# Fitting a nanobody to a Leeia acetyltransferase

The surface this binder covers combines a short helical stretch, several strands and neighbouring loops, with aromatic, aliphatic and charged side chains among them. It belongs to the [ribosomal protein bS18]-alanine N-acetyltransferase of Leeia.

Target sequence: MSTPQIQRLGQHDLDALVELDAAAGPWPWNRNQFQGSLELGDRVYGYVQDGELLAFAIIQPVLDEASLLNIAVAASQQGQGIARTFLRSLLTTLAAEGIHKVFLEVRASNQPARALYTRLGFQSAGVRRNYYPIHGGREDADCMVLQLEAA

The binder is a nanobody of 122 residues, whose variable loops are CDR1, CDR2 and CDR3.

Starting sequence: QVQLQESGGGLVQAGDSLRLSCTTSGSTFYINTFGWFRQAPGEEREFGASINRFGSTEYADSVKGRFTISRDNAKNTVYLQMNSLKAEDTAVYYCAAGRPHGGGLIGDVDYWGQGTQVTVSS

Backbone model:
């Protein structure tokens, strides 16, 4: 098996992105959100091994800052540290491209993701109350920020 | 910087319709969500409606079905169509904008407009 590599994804990958996210967790993006990101010029990165999409991330760059809009690991690949490895490599790529700061929002209830982000150096910077819909209500988002070195 | 300027407020009768406009200027390419909040006399400012960069909308229960938020990117304008107005809709209406990363609805506001008064008489 080859080493997974980061590559940019595009419109041809839309079906794969939708399918992967739908199977990956309880709150997937719908097709319109993926299509919107592609049309609006967000950077869509895939973590690819032997033609198989293991994970993806969607990055919205703004000047020398970026937002991580969505990240998911294929359901069959979860629990193997892939999100950590992929995100660490992606952050290195963003720093090389001149990004100095990365923002994200994460559901307050998503402790595994919050733990991952904390291990990678993200720090909580606030709470957006009632930000995410849930069945029958809304939940808060933890807003996290990472400063990238020497970019 | 982002600047927001509301217009279209005024005095109307219960049951009337009114359309608010919010013209945006400045560097708006990083703004993911626009919204409308309102503040009645003696009350805290409350969420009314929002629309994100993908066109998804959210409404407070008190206005759902009567208010419609929309945006026209070519005109840099966000609208609030208010139908079937009631006396309790009397408030100062504020245009709002934010960077809710991840494309979500506006929860924290980065930029506020100055507000426009809407008064609904019975």
């Amino acid at each position: 098996m080859s080493t997974p590599q980061i590559q940019r994804l595009g419109q041809h990958d839309l079906d794969a992105l939708v399918e992967l996210d739908a199977a990956a967790g309880p709150w997937p993006w719908n097709r319109n959100q993926f299509q919107g990101s592609l049309e609006l010029g967000d950077r869509v990165y895939g973590y690819v091994q032997d033609g198989e999409l293991l994970a993806f991330a969607i990055i919205q760059p703004v000047l020398d800052e970026a937002s991580l809009l969505n990240i998911a690991v294929a359901a069959s690949q979860q629990g193997q540290g892939i999100a950590r490895t992929f995100l660490r490599s992606l952050l290195t790529t963003l720093a090389a491209e001149g990004i100095h700061k990365v923002f994200l929002e994460v559901r307050a209830s998503n402790q595994p993701a919050r733990a991952l982000y904390t291990r990678l150096g993200f720090q909580s910077a606030g709470v957006r109350r009632n930000y995410y819909p849930i069945h029958g209500g809304r939940e808060d988002a933890d807003c996290m920020v990472l400063q990238l070195e020497a970019a | 910087q982002v600047q927001l300027q509301e217009s279209g407020g005024g005095l109307v009768q219960a049951g009337d319709s009114l359309r608010l406009s919010c013209t945006t200027s400045g560097s708006t390419f990083y703004i993911n969500t626009f919204g409308w909040f309102r503040q009645a006399p003696g009350e805290e400012r409350e969420f009314g409606a929002s629309i994100n960069r993908f066109g998804s909308t959210e409404y407070a229960d008190s206005v759902k079905g009567r208010f419609t938020i929309s945006r026209d990117n070519a005109k840099n304008t966000v609208y609030l169509q208010m139908n079937s107005l009631k006396a309790e809709d009397t408030a100062v209406y504020y245009c709002a904008a934010g960077r809710p990363h991840g494309g979500g609805l506006i929860g924290d506001v980065d930029y506020w407009g100055q507000g426009t008064q809407v008064t609904v008489s019975s």

All structures here are modelled, and all binding effects are predicted from those models rather than measured. Numbering runs sequentially along each chain, without an antibody scheme. Mutations are always in the binder, and target residues are identified as such. Each design is compared with the parent sequence, meaning the best one so far.

## CDR3

Is predicted binding preserved, improved or reduced by L105->N? Reduced. The mutation swaps a hydrophobic CDR3 side chain for a small polar one. Neither this design nor the starting sequence settles into a reliable pose, so contacts cannot explain the difference. The starting sequence stays as parent.

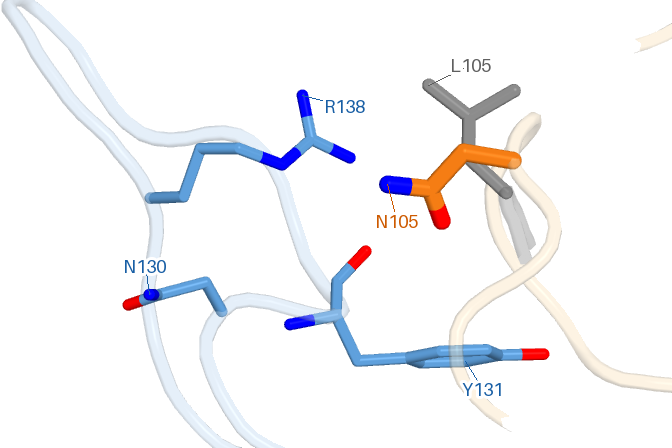
L105->N near target N130, Y131 and R138, with the old side chain gray, the new one orange and target residues blue. Throughout, dashed lines are the polar contacts of just the one model drawn; the discussion ignores those that don't recur across predictions.

What is the likely effect of P100->G/G102->Y? Likely a gain in binding, and this becomes the parent sequence. A credible pose now appears. Y102 packs against target W29 and Y132 and hydrogen bonds to W29, while its backbone bonds to target Y131. G100 only grazes target E105, R128 and Y131. Removing proline may free the loop while tyrosine supplies a ring for an aromatic patch, but their contributions cannot be separated.

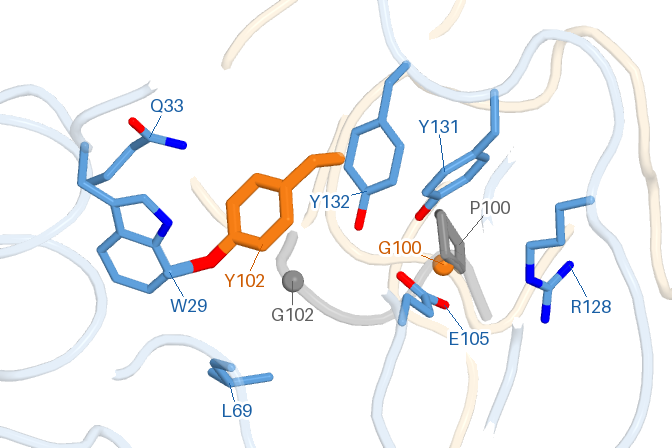
P100->G/G102->Y near target W29, Y131 and Y132, with the old binder laid onto the new pose.

## CDR2 and the loops beside it

Is S56->E predicted to outperform the parent sequence? Yes, and it is carried forward. The CDR2 serine makes no lasting contact, whereas glutamate hydrogen bonds to target N30 and Q33 and lies against Q33. The longer side chain probably reaches amide groups that serine cannot.

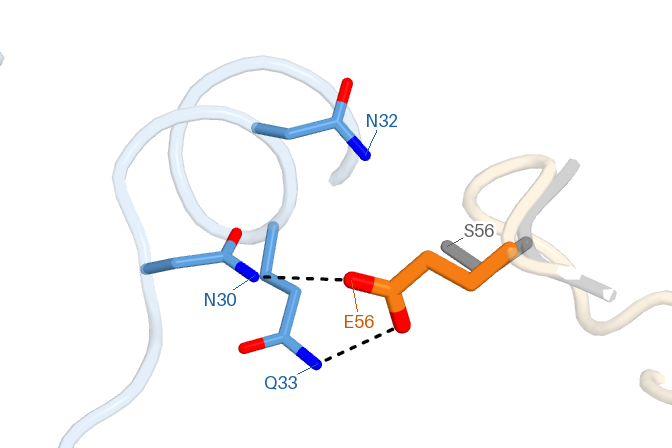
S56->E beside target N30, N32 and Q33.

Does Y30->G/N32->K/G103->A weaken the modelled hold on the target? Yes, so all three mutations are dropped. In CDR1, Y30 rests on target V62 and hydrogen bonds to target E65, and glycine keeps neither contact. K32 gains a hydrogen bond to target Q60, but binder H101 loses its own. Position 103 in CDR3 only skims target Y131 and R138 either way. Losing the tyrosine is a plausible cause, though it is not tested alone.

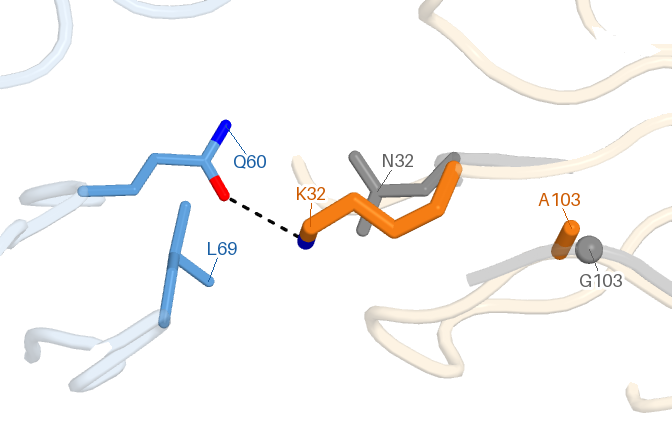
N32->K/G103->A, with target Q60 and L69.

How does predicted binding respond to L105->N in the current parent sequence? It is preserved, and leucine stays. Here L105 has no steady partner, and asparagine settles against target R138 without evident benefit. The same mutation fares worse in the starting sequence, so its effect seems to depend on the rest of the binder.

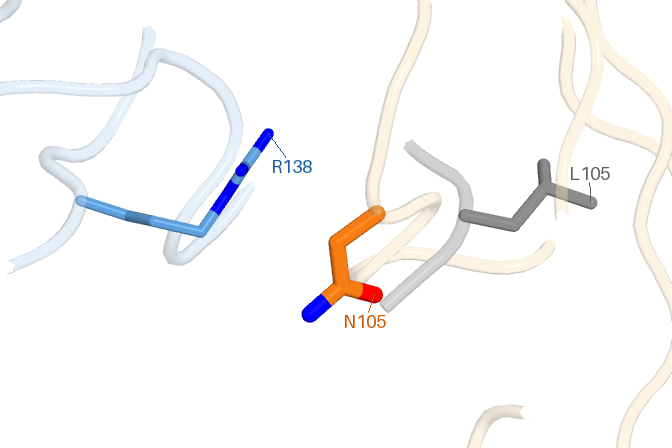
L105->N beside target R138.

What is F54->H likely to do? Likely weaken binding, so F54 stays. This CDR2 phenylalanine lies across target W29 and the helix residues Q33, G36, S37 and L40. Histidine stops packing on S37 and L40, and instead hydrogen bonds to S37 and the Q33 backbone. The backbone of binder H101 also gains a bond to target E105. The new polar contacts apparently do not repay the loss of broad hydrophobic cover.

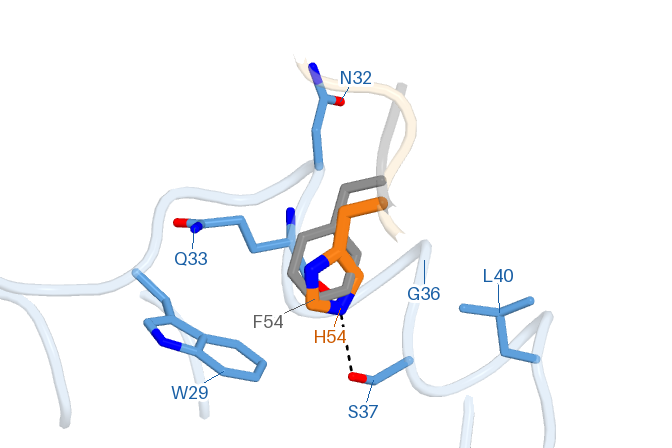
F54->H among target W29, Q33, G36, S37 and L40.

## Around target R138

Is the G104->H design expected to outperform its parent? No, they perform alike, and glycine is retained. G104 in CDR3 just brushes target R138, while histidine packs on target Y131 and R138 and hydrogen bonds to the arginine. Nearby, binder H101 trades target Q60 for S67, and the G100 backbone bonds to target Y131. These added contacts do not explain the unchanged outcome.

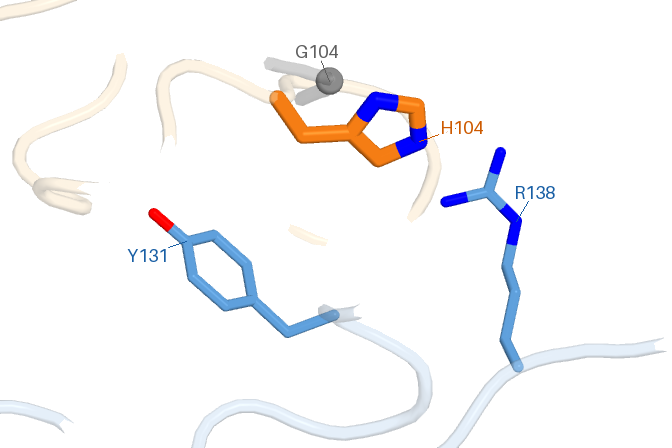
G104->H beside target Y131 and R138.

Does E58->K loosen the binder's predicted grip? Yes, and E58 is kept. This CDR2 glutamate forms a salt bridge with target R138, and lysine puts a positive charge beside that positive side chain. Binder Y102 gains a hydrogen bond to target W29 and H101 loses one to target Q60, but replacing attraction with repulsion is the simplest explanation.

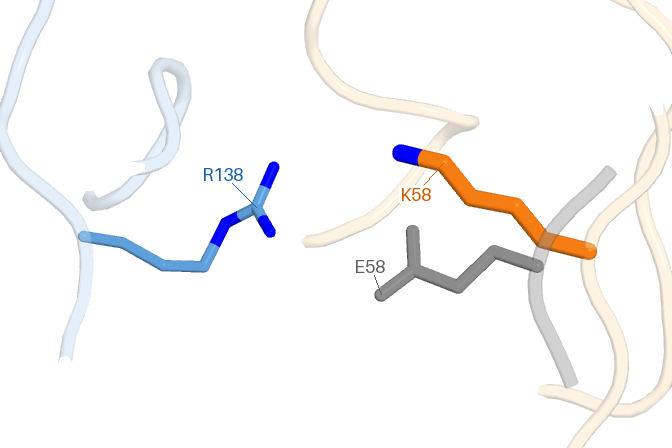
E58->K beside target R138.

## CDR3, CDR1 and the target's strands

Is modelled binding preserved, improved or reduced following G98->D/H101->L/G103->A? Improved, and all three CDR3 mutations enter the parent sequence. G98 has no stable contact, while aspartate forms a salt bridge with target R128. L101 keeps the backbone bond to target Y131 but gives up histidine's contacts with target Q60 and L69, and A103 hardly meets the target. Binder D108 switches from packing on R128 to bonding with it through its backbone. The new charge pair is an appealing explanation, but no design isolates it.

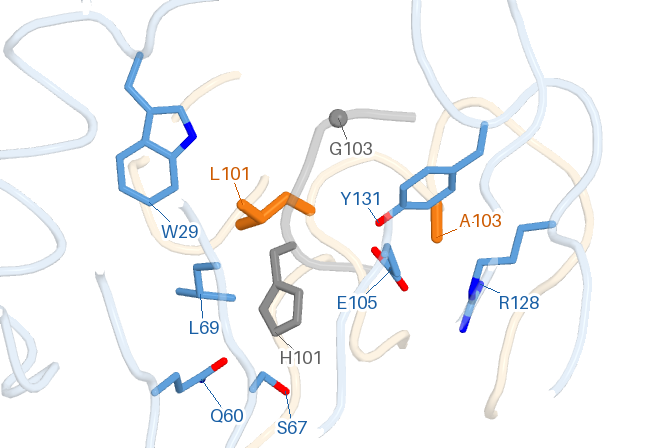
H101->L/G103->A, with target residues including W29, Q60, L69 and Y131.

What is the likely effect of F29->Y/D98->I/G100->P? Likely a loss in binding, so the parent sequence stands. In CDR1, Y29 keeps phenylalanine's contact with target V62 and adds hydrogen bonds to target D42 and Q60. P100 presses on target R128 and Y131, which glycine at most grazes. However, I98 loses the R128 salt bridge, and the pose shifts. The missing charge or a stiffer loop could be responsible.

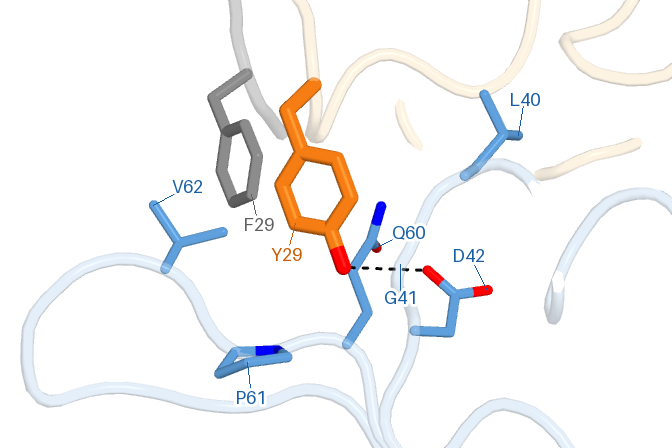
F29->Y near target D42, Q60 and V62.

Does F29->V beat the parent sequence in predicted binding? No, they perform alike, and F29 remains. Both side chains pack against target V62, which suggests that this contact does not need an aromatic ring.

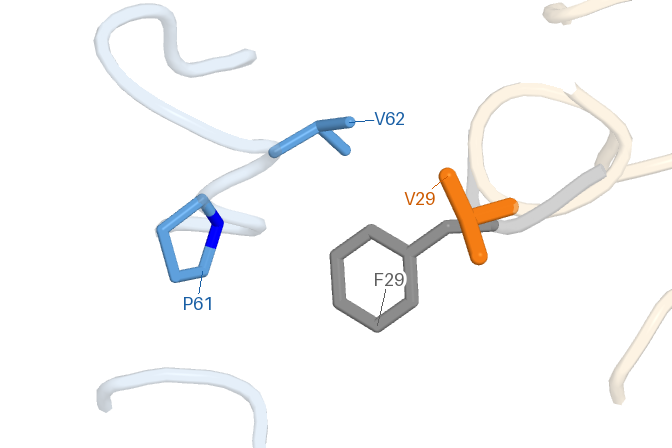
F29->V beside target P61 and V62.

## The target's arginine-rich stretch and V62

Does A103->L reduce the computed hold? No, the hold becomes firmer, and leucine is carried forward. Alanine scarcely reaches target Y131, whereas L103 hydrogen bonds to target R138 through its backbone. Binder D108 also gains packing on target R128 and a bond to the target's R129 backbone. Since none of these contacts uses the leucine side chain, it may act indirectly by changing how CDR3 sits.

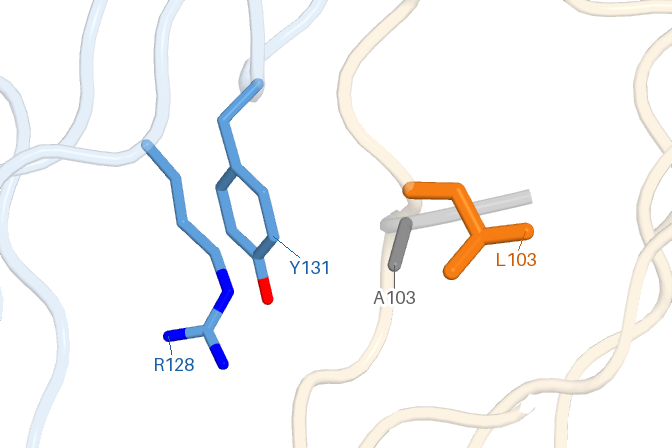
A103->L near target R128 and Y131.

Where does Y102->K/L105->T/D108->N leave predicted binding? Reduced, so none of these mutations is kept. K102 retains the contacts with target Y131 and P133 but loses Y132. Position 105, where leucine now packs on target R138, touches target N130 instead. N108 keeps aspartate's contacts and adds packing on target R129, but removes a negative charge beside two arginines. The bond from binder L103 to R138 also disappears. Lost aromatic packing and poorer charge matching are both plausible causes.

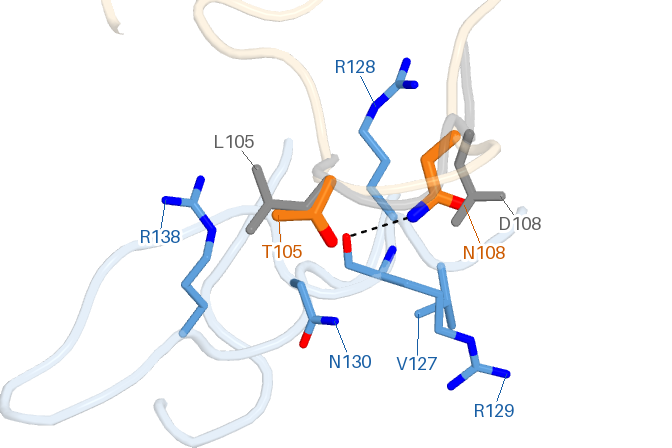
L105->T/D108->N near target R128, R129, N130 and R138.

What is I106->L likely to bring? Likely a gain in binding, making this the parent sequence. Isoleucine packs only on target R129. Leucine packs on both R129 and N130, and its backbone bonds to R129. Binder L105 also pairs backbone to backbone with R129, and D108 packs against it, although L103 loses its bond to target R138. Moving the side-chain branch away from the main chain may let CDR3 lie closer along this target loop.

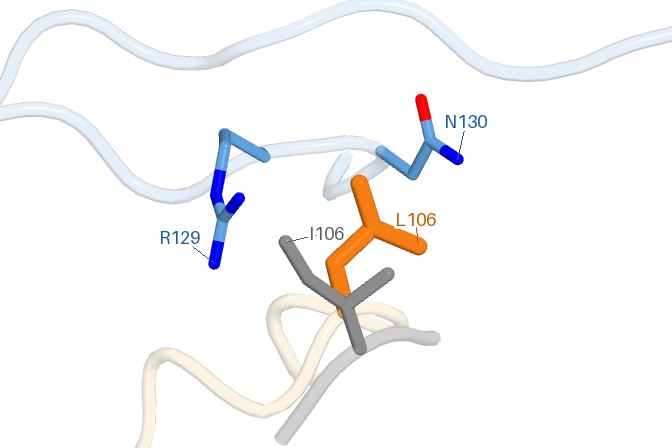
I106->L beside target R129 and N130.

Is F29->H predicted to outperform its parent? No, they perform alike, so phenylalanine stays. Histidine only brushes target Q60 and V62, giving up the packing on V62, while binder E56 gains a hydrogen bond to target N32. Together with the valine result, this suggests that position 29 is tolerant.

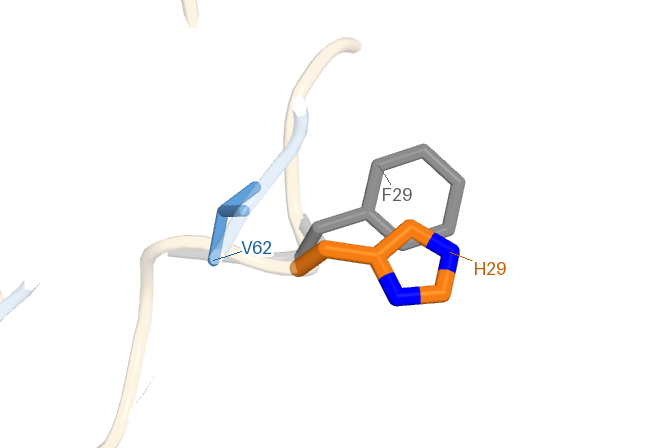
F29->H beside target V62.

## The whole interface

The best design carries S56->E/G98->D/P100->G/H101->L/G102->Y/G103->L/I106->L. It has a confidently modelled interface and is predicted to bind far better than the starting sequence.

Final sequence: QVQLQESGGGLVQAGDSLRLSCTTSGSTFYINTFGWFRQAPGEEREFGASINRFGETEYADSVKGRFTISRDNAKNTVYLQMNSLKAEDTAVYYCAADRGLYLGLLGDVDYWGQGTQVTVSS

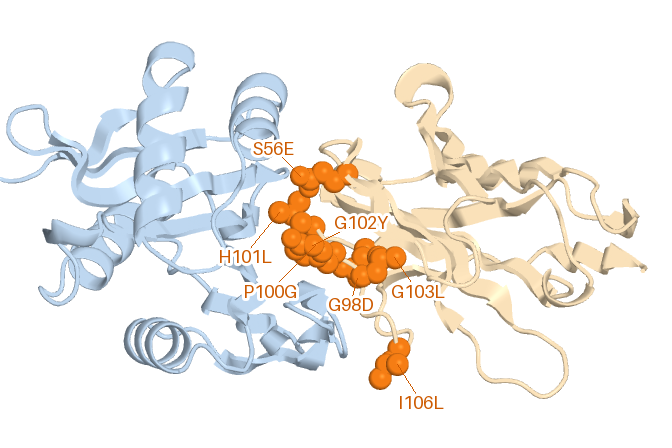
The final complex, with the target pale blue, the binder pale orange and side chains that differ from the start as orange spheres.

In CDR2, the predictions favor a hydrophobic ring at position 54 over target W29 and the helix, glutamate at 56 for target N30 and Q33, and an acid at 58 for target R138. Binder R53, never varied, pairs with target D42. CDR1 rests on target V62, where Y30 seems worth keeping and position 29 accepts several side chains.

In CDR3, the favored design sets D98, D108 and D110 against target R128 and R129, and Y102 against target Y131, Y132 and P133, although none of these is tested alone. Leucines at 103 and 106 each improve the prediction, probably by helping the loop lie along the target.

The predictions argue against a positive charge at 58 and histidine at 54. Less certainly, they discourage removing the CDR3 acids or the tyrosines at 30 and 102, or restoring proline at 100. Extra hydrogen bonds alone, as at positions 54 and 104, are no assurance of better predicted binding.